The target is the effector-binding domain of a transcriptional regulator from Micrococcales bacteria. The site is a largely hydrophobic surface of beta strands and neighbouring loops, with acidic residues in the loops.

Target sequence: MSTLSEMHVIDFPGFPTVVVRGPEQSTADLPGFMDSSFRAIGQAVRQGAFAPAGPAFALYRGILGDGLGETVDLEVGHPVDVPLAGPLEVDGVRVEPSSLPTGRLAVAQHTGPYDLLPEAWGAFLDALRADGHEPGDLCWEAYDTEPGPDVDPATLVTGLAVPVRSAH

The binder is a nanobody (VHH), with this starting sequence: QVQLVESGGGMVQPGGSLRLSCAASGFDFPYFDMSWVRRAPGKGPEWVSTIGVYRGTTNYADSVKGRFTISRDNAKNTLYLQMNSLKPEDTALYYCAAFDILRISEHWGQGTQVTVSS

Predicted starting complex, target first:
């Protein structure tokens, strides 16, 4: 069981981030990529390399049309107040500075299990198009609730974000 | 735990002025879009004004443009609404709302009553 909030459009100012990049990342290996990436990010935070200003996120390019192909371009990480000075390597993983883009941003919040996120994305995209917006080529998920074996999946909170333009 | 507490409501005659305040705590105030939303008796919520993060970009509903001014003091974690030239149709419960642009989540205060009556 899950819920999706009403869609809103905001003027998003952009925000610096610290990420691990996955260009042309195999979709079959996504769970492994996520695990190694957030393990390295977590270690960098514990070592004091940077401090998160917000939740973990995953940003995807090129998936809003036909969904995931055999590969996906993504980056995962955290927003930060103080940009990372330059790339660093943690447990063989490159952690580097990036940003969330400025512009008009359609947003909604999903509460529920991650396996219902594809349906939530479908409903979210339908809502923004019905309101006269066209989605751009990238999107991201903000993971407000940290998942774990003791966390009820029905309580997981995920923010959905898509840069948009007017459909005219 | 986000907390928003509105104050400054009251009774005022038409043409009068009020200044609403919203004290915010439990979050990093500069990372929130802040809004005023009002609910008149028997009506649904009506967006009044929004002030954006950091740069203070402001937007207003047509019904209040030129009469109301939204502002924020990031050092005091406080949102303001200066309401001038008040009309009976401005009578409503006024809510402070905070939107976390990074977590994509919305938070509400309990509201402060504004009554404009001769």

Numbering is sequential along each chain and follows no antibody scheme. All structures and binding effects here are computed, not measured.

In the starting model, the nanobody's CDR3 loop meets the site through Phe99, Ile101, Leu102, Arg103 and Ile104, joined by Tyr31 from CDR1 and Val53 from CDR2. Every mutation is in the nanobody. Each design is made from and compared with the parent sequence, meaning the best one so far, and mutations carry forward only when their design replaces it.

The first design, Phe99Met, is predicted to be very harmful. The phenylalanine ring lies against the target's Ile10 and Val107, and with methionine the nanobody cannot be placed reliably. Both side chains are hydrophobic, so the breadth and rigidity of the ring probably matter too.

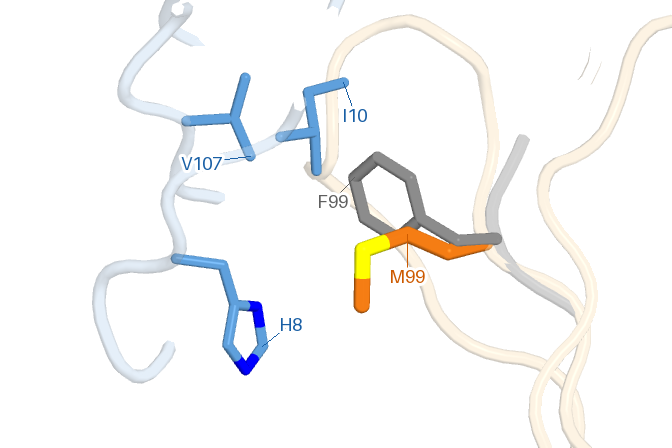
Phe99Met is overlaid on the parent's pose, with the old side chain gray, the new one orange, and target His8, Ile10 and Val107 blue. Throughout, dashed lines are the polar contacts of just the one model drawn; the text counts only contacts that most of the models share.

Combining Tyr31Val with Arg103His is also predicted to be very harmful. The binder's Tyr31 rests on target Phe15 and hydrogen-bonds to Asp81, while its Arg103 lies along target Pro55 and Asp144. No dependable complex emerges for the variant. Valine has neither ring nor hydroxyl, and histidine is shorter than arginine and mostly uncharged, so either could be responsible.

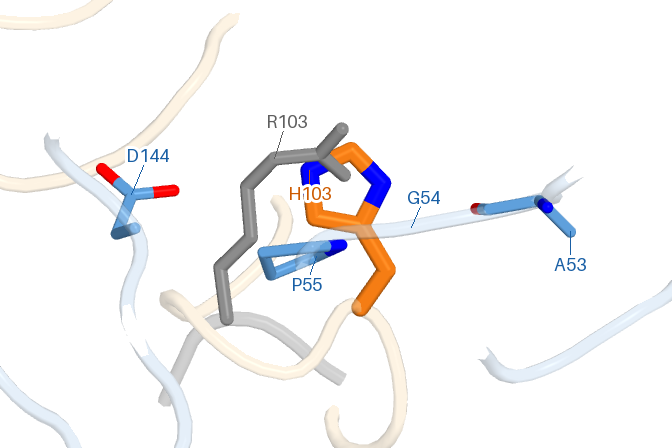
Arg103His is shown with target Ala53, Gly54, Pro55 and Asp144.

For Val53Ile with Ser105Phe, the predicted effect is strongly harmful. The valine contacts target Pro13, and the serine only grazes target Gln109 and Asp144. Both replacements add bulk, and one puts a nonpolar ring beside polar groups, but the modelled complex is too uncertain to reveal a cause.

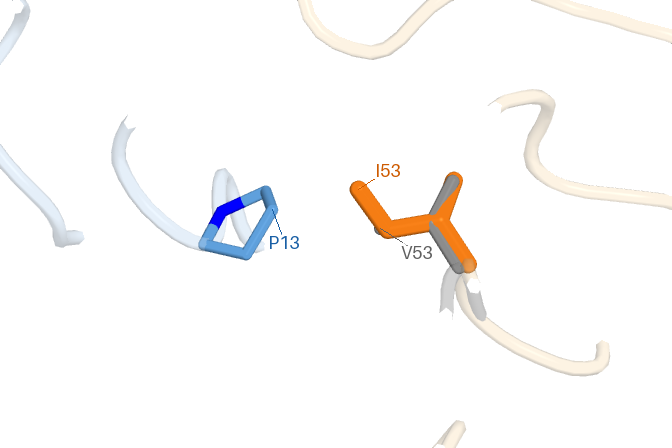
Val53Ile is overlaid on the parent's pose beside target Pro13.

Ile101Met, on its own, is predicted to be very harmful. The isoleucine sits against the target's Ile10, Phe12 and Pro13, whereas the methionine variant finds no convincing placement. A stiff, branched side chain may fit this patch and steady CDR3 better than a flexible one.

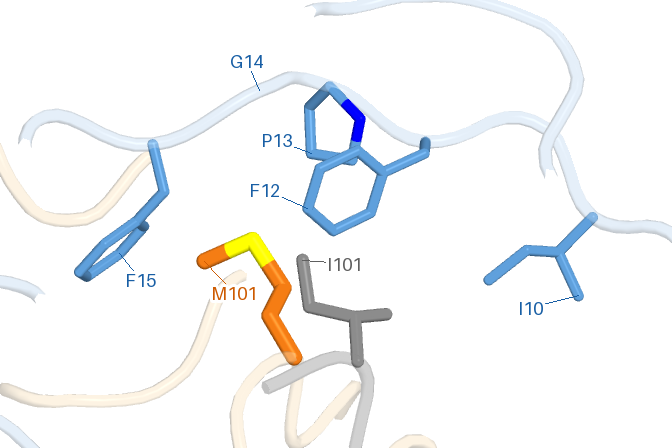
Ile101Met is shown against target Ile10, Phe12, Pro13 and Phe15.

The next design pairs Tyr54Ala with Ile104Phe and is predicted to be very helpful. Binder position 54 is peripheral, brushing target Phe15 as tyrosine and Pro13 as alanine. At position 104, isoleucine lies on the target's Val107, Ala108, Gly159, Leu160 and Ala161. Phenylalanine gives up Ala108, keeps the rest, and reaches Leu105 and Trp140. The backbone hydrogen bond to target Gln109 passes from binder residue 104 to Arg103.

Glycine and alanine leave room on a strand's surface, and a ring plausibly fills that space better, although the two mutations cannot be separated here. This design becomes the parent sequence.

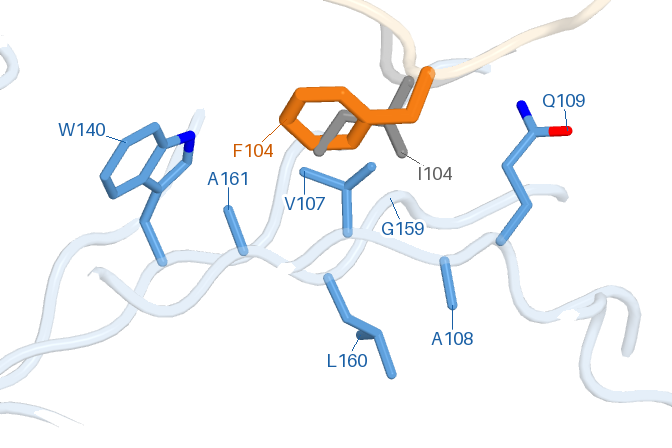
Ile104Phe is shown among target Val107, Gln109, Trp140, Gly159 and Ala161.

In CDR1, Pro30Lys is predicted to be helpful. Proline makes no lasting contact, and lysine just reaches target Asp81. So light a touch explains little, but a positive charge near the aspartate may be favorable, or removing proline may relax the loop. Lys30 joins Ala54 and Phe104 in the parent sequence.

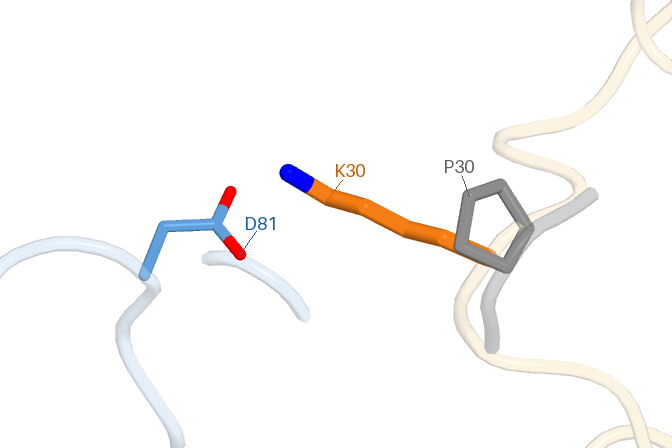
Pro30Lys is shown near target Asp81.

Leu102Ser, in CDR3, is predicted to be severely harmful. Leucine nestles among the target's Phe12, Phe15 and Pro79, and with serine there is no trustworthy binding arrangement. A small polar side chain would probably leave this hydrophobic hollow unfilled.

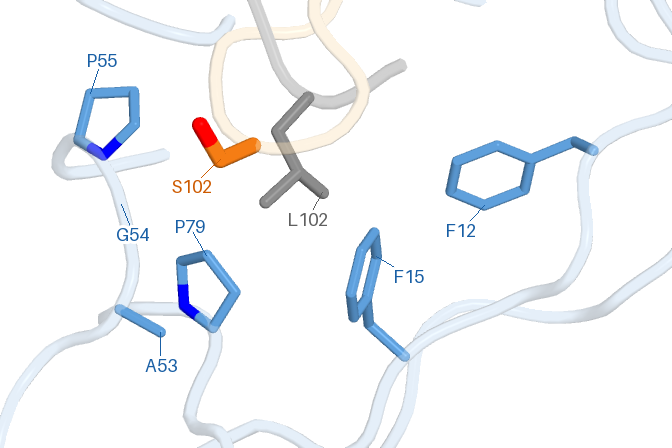
Leu102Ser is shown with target Phe12, Phe15, Pro55 and Pro79.

Together, Tyr31Arg and Leu102Val are predicted to be very harmful, and again the model settles on no clear complex. Arginine could in principle pair with target Asp81, but it removes the ring that covers Phe15. Valine stays hydrophobic but has less reach toward target Phe12 and Pro79. Either loss, or both, could account for the result.

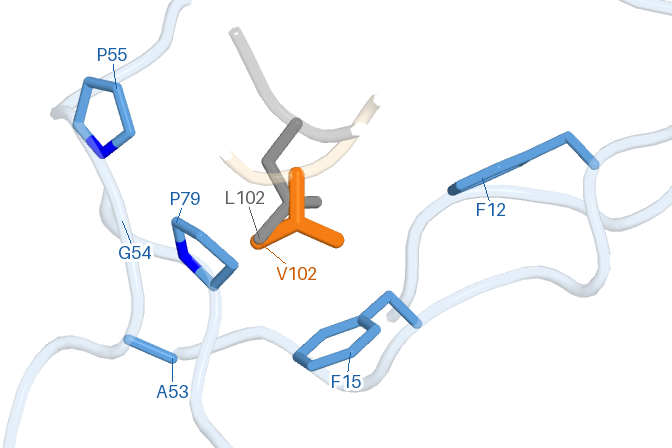
Leu102Val is shown with target Phe12, Phe15, Pro55 and Pro79.

A design carrying Ile101Tyr and Arg103Met is predicted to be very harmful. Tyrosine keeps the isoleucine's partners and adds target Phe15. Methionine keeps the arginine's contacts and adds target Ala142, Tyr143, Val157 and Thr158, while binder Leu102 gains target Pro55. Elsewhere, however, binder Phe99 loses target Val107, and binder Phe104 loses target Trp140. The loop may have shifted at the expense of its aromatic anchors, and the positive charge near target Asp144 is gone. Touching more residues need not mean fitting better.

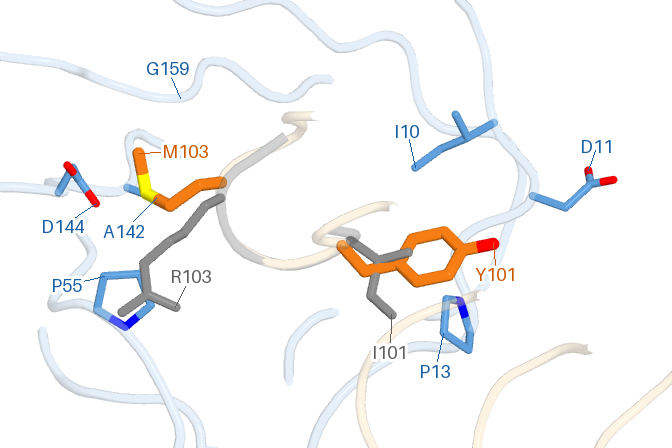
Arg103Met and Ile101Tyr are shown with target Ile10, Pro13, Pro55, Ala142 and Asp144.

Ser105Arg is predicted to be harmful. In the current parent sequence, the serine only skims target Gln109. The new arginine forms a salt bridge with target Asp144, as does binder Arg103, but binder Phe104 loses target Leu105 and Trp140. Salt bridges must compete with water, and these apparently do not repay the lost hydrophobic packing.

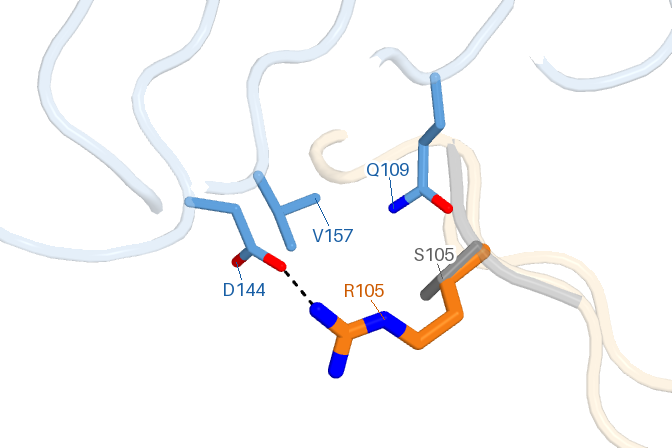
Ser105Arg is shown beside target Gln109, Asp144 and Val157.

With Lys30Ile and Phe104Met, the predicted effect is strongly harmful. Isoleucine drops the lysine's faint contact with target Asp81. Methionine still meets the target's Val107, Trp140, Gly159 and Ala161, but no longer Leu105 or Leu160. Reaching Trp140 is therefore no guarantee of a good outcome. Poorer coverage of the strands is a likely cause, though losing the lysine may contribute.

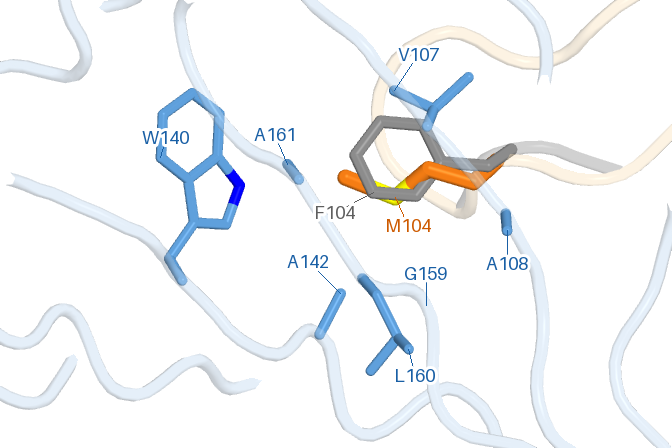
Phe104Met is shown among target Val107, Trp140, Gly159, Leu160 and Ala161.

Lys30Asp with Ile101Met is predicted to be very harmful. Aspartate makes no stable contact and brings a negative charge to a loop facing target Asp81. Methionine holds target Ile10 and Phe12 but loses Pro13, while binder Tyr31 picks up target Ala53. Ile101Met fares badly alone in the starting sequence, so it may explain much of this result.

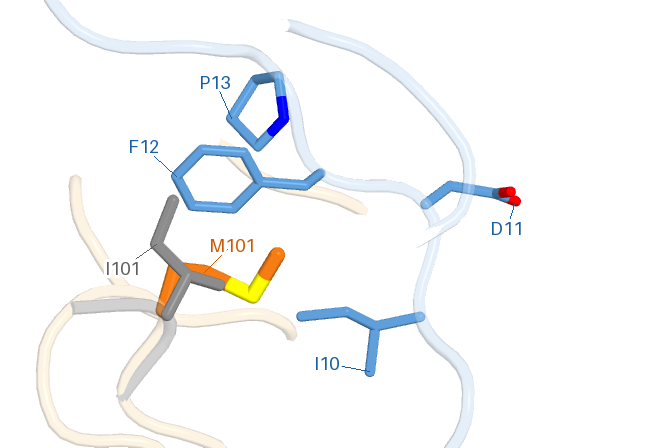
Ile101Met is shown with target Ile10, Asp11, Phe12 and Pro13.

The neighbouring mutations Arg103Tyr and Phe104Gln are predicted to be severely harmful. The variant has no reliable placement, so any explanation rests on the parent's contacts. Glutamine would put a polar amide where the ring covers target Val107 and Trp140, and tyrosine would remove the positive charge beside target Asp144.

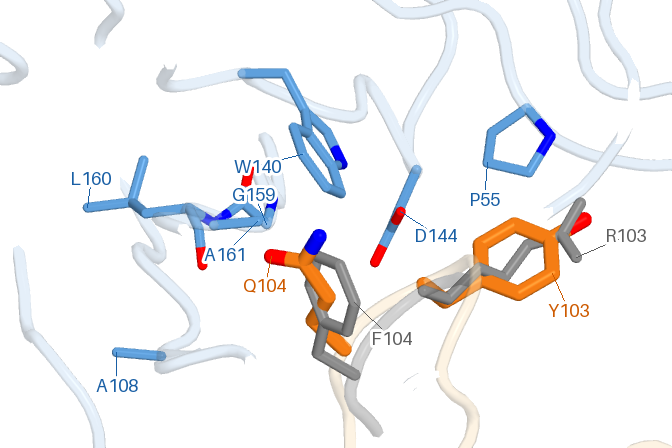
Phe104Gln and Arg103Tyr are shown with target Pro55, Trp140, Asp144, Gly159 and Ala161.

Phe104Val, made alone, is predicted to be very harmful. The ring's broad contact with the target strands, including Leu105, Val107 and Trp140, gives way to a complex that cannot be modelled with confidence. This design isolates binder position 104 and suggests that a hydrophobic side chain there also needs size and reach.

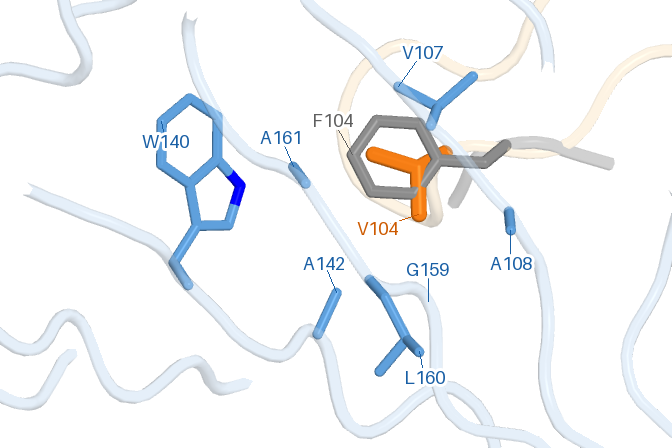
Phe104Val is shown among target Val107, Trp140, Gly159 and Ala161.

Pairing Lys30Arg with Ile101Val is predicted to be harmful. Arginine turns the glancing contact with target Asp81 into a salt bridge. Valine, one carbon smaller than isoleucine, keeps target Ile10 but loses Phe12 and Pro13. As with Ser105Arg, lost packing seems to outweigh a new charge pair, although the arginine's own effect is unknown.

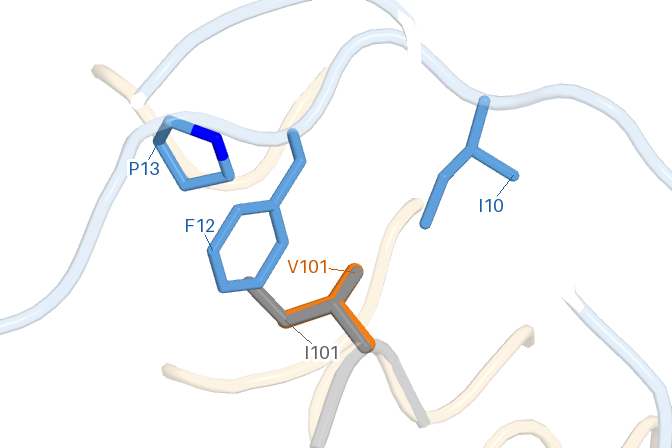
Ile101Val is shown against target Ile10, Phe12 and Pro13.

Phe99Leu and Phe104Leu together are predicted to be harmful. In this parent sequence, Phe99 touches the target's His8, Ile10 and Val107, and leucine retains only Ile10. At binder position 104, leucine loses target Leu105 and Trp140. CDR1 changes too: Tyr31 no longer packs against target Asp81, and binder Asp28 is no longer close to that residue. Leucine seems to preserve the hydrophobic character of each ring without its span.

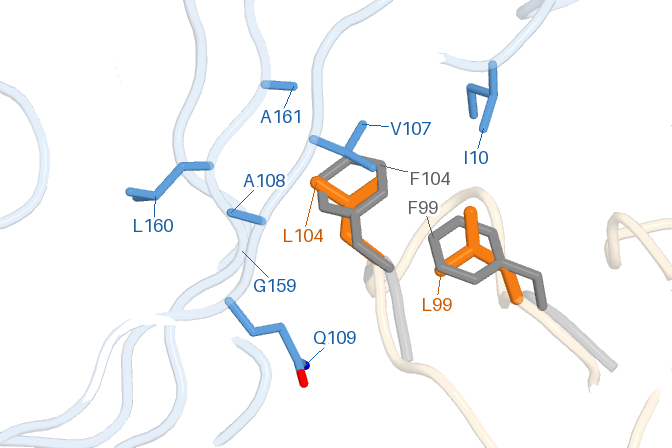
Phe104Leu and Phe99Leu are shown with target Ile10, Val107, Gly159, Leu160 and Ala161.

For Tyr31Phe with Val53Trp, the predicted effect is very harmful. Phenylalanine still lies on target Phe15 and Asp81 but lacks the hydroxyl for the hydrogen bond. Tryptophan keeps target Pro13 and adds Phe15, and binder Ala54 closes in on Pro13. Meanwhile binder Ile101 loses target Ile10 and Pro13, and binder Asp28 moves away from target Asp81. The missing hydrogen bond and displacement of CDR3 by the bulky tryptophan are both plausible causes.

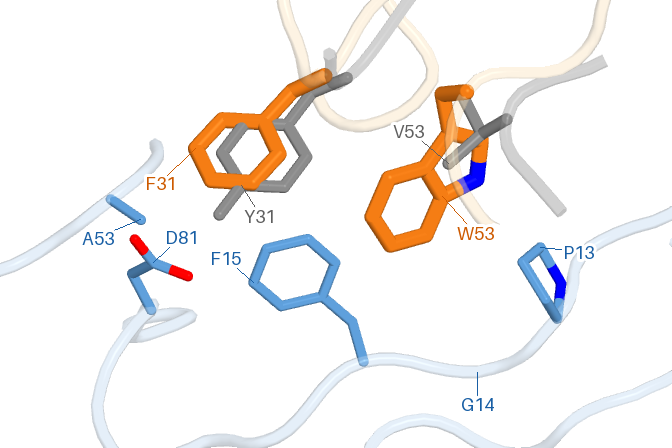
Tyr31Phe and Val53Trp are shown with target Pro13, Phe15, Ala53 and Asp81.

Asp28Asn is predicted to be harmless, leaving the design about level with its parent. The binder's aspartate sits near the similarly charged target Asp81, which the neutral asparagine only brushes. Removing that repulsion brings no clear gain, perhaps because water already screens it. The parent sequence keeps Asp28.

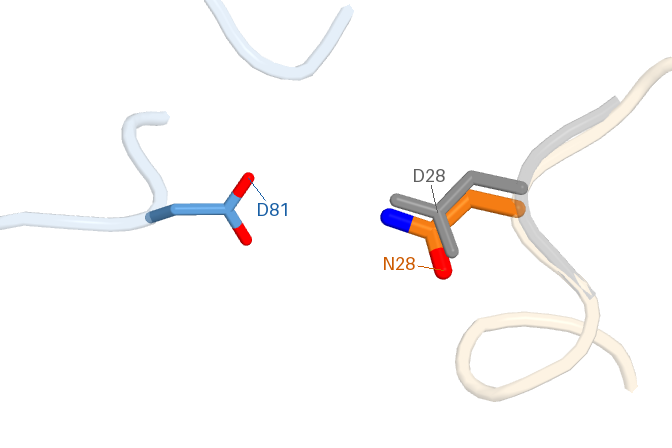
Asp28Asn is shown near target Asp81.

The best design overall carries Pro30Lys, Tyr54Ala and Ile104Phe. It is predicted to be far better than the start, with moderate confidence in its modelled interface.

Final sequence: QVQLVESGGGMVQPGGSLRLSCAASGFDFKYFDMSWVRRAPGKGPEWVSTIGVARGTTNYADSVKGRFTISRDNAKNTLYLQMNSLKPEDTALYYCAAFDILRFSEHWGQGTQVTVSS

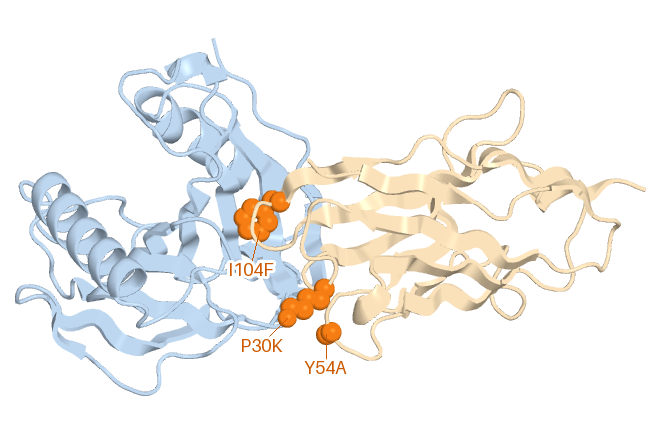
The final complex is shown with the target pale blue, the nanobody pale orange, and the side chains changed by Pro30Lys, Tyr54Ala and Ile104Phe as orange spheres.

For this target, the predictions favor a closely fitted hydrophobic CDR3. They prefer phenylalanine at binder position 104, spanning the target strands out to Leu105 and Trp140, and another at 99, over target Ile10 and Val107. Branched aliphatic side chains suit the positions between: isoleucine at 101 against target Ile10, Phe12 and Pro13, and leucine at 102 among target Phe12, Phe15 and Pro79.

Around this core, the favored binder has Lys30 near target Asp81, Tyr31 hydrogen-bonded to that aspartate, and Arg103 along target Pro55 and Asp144. It keeps small residues at 53, 54 and 105. The preferences at 31, 53, 54 and 103 are less certain because they rest on paired mutations. The predictions argue against smaller, more flexible or polar replacements in the hydrophobic core, and against extra bulk or salt bridges that come at the cost of its packing.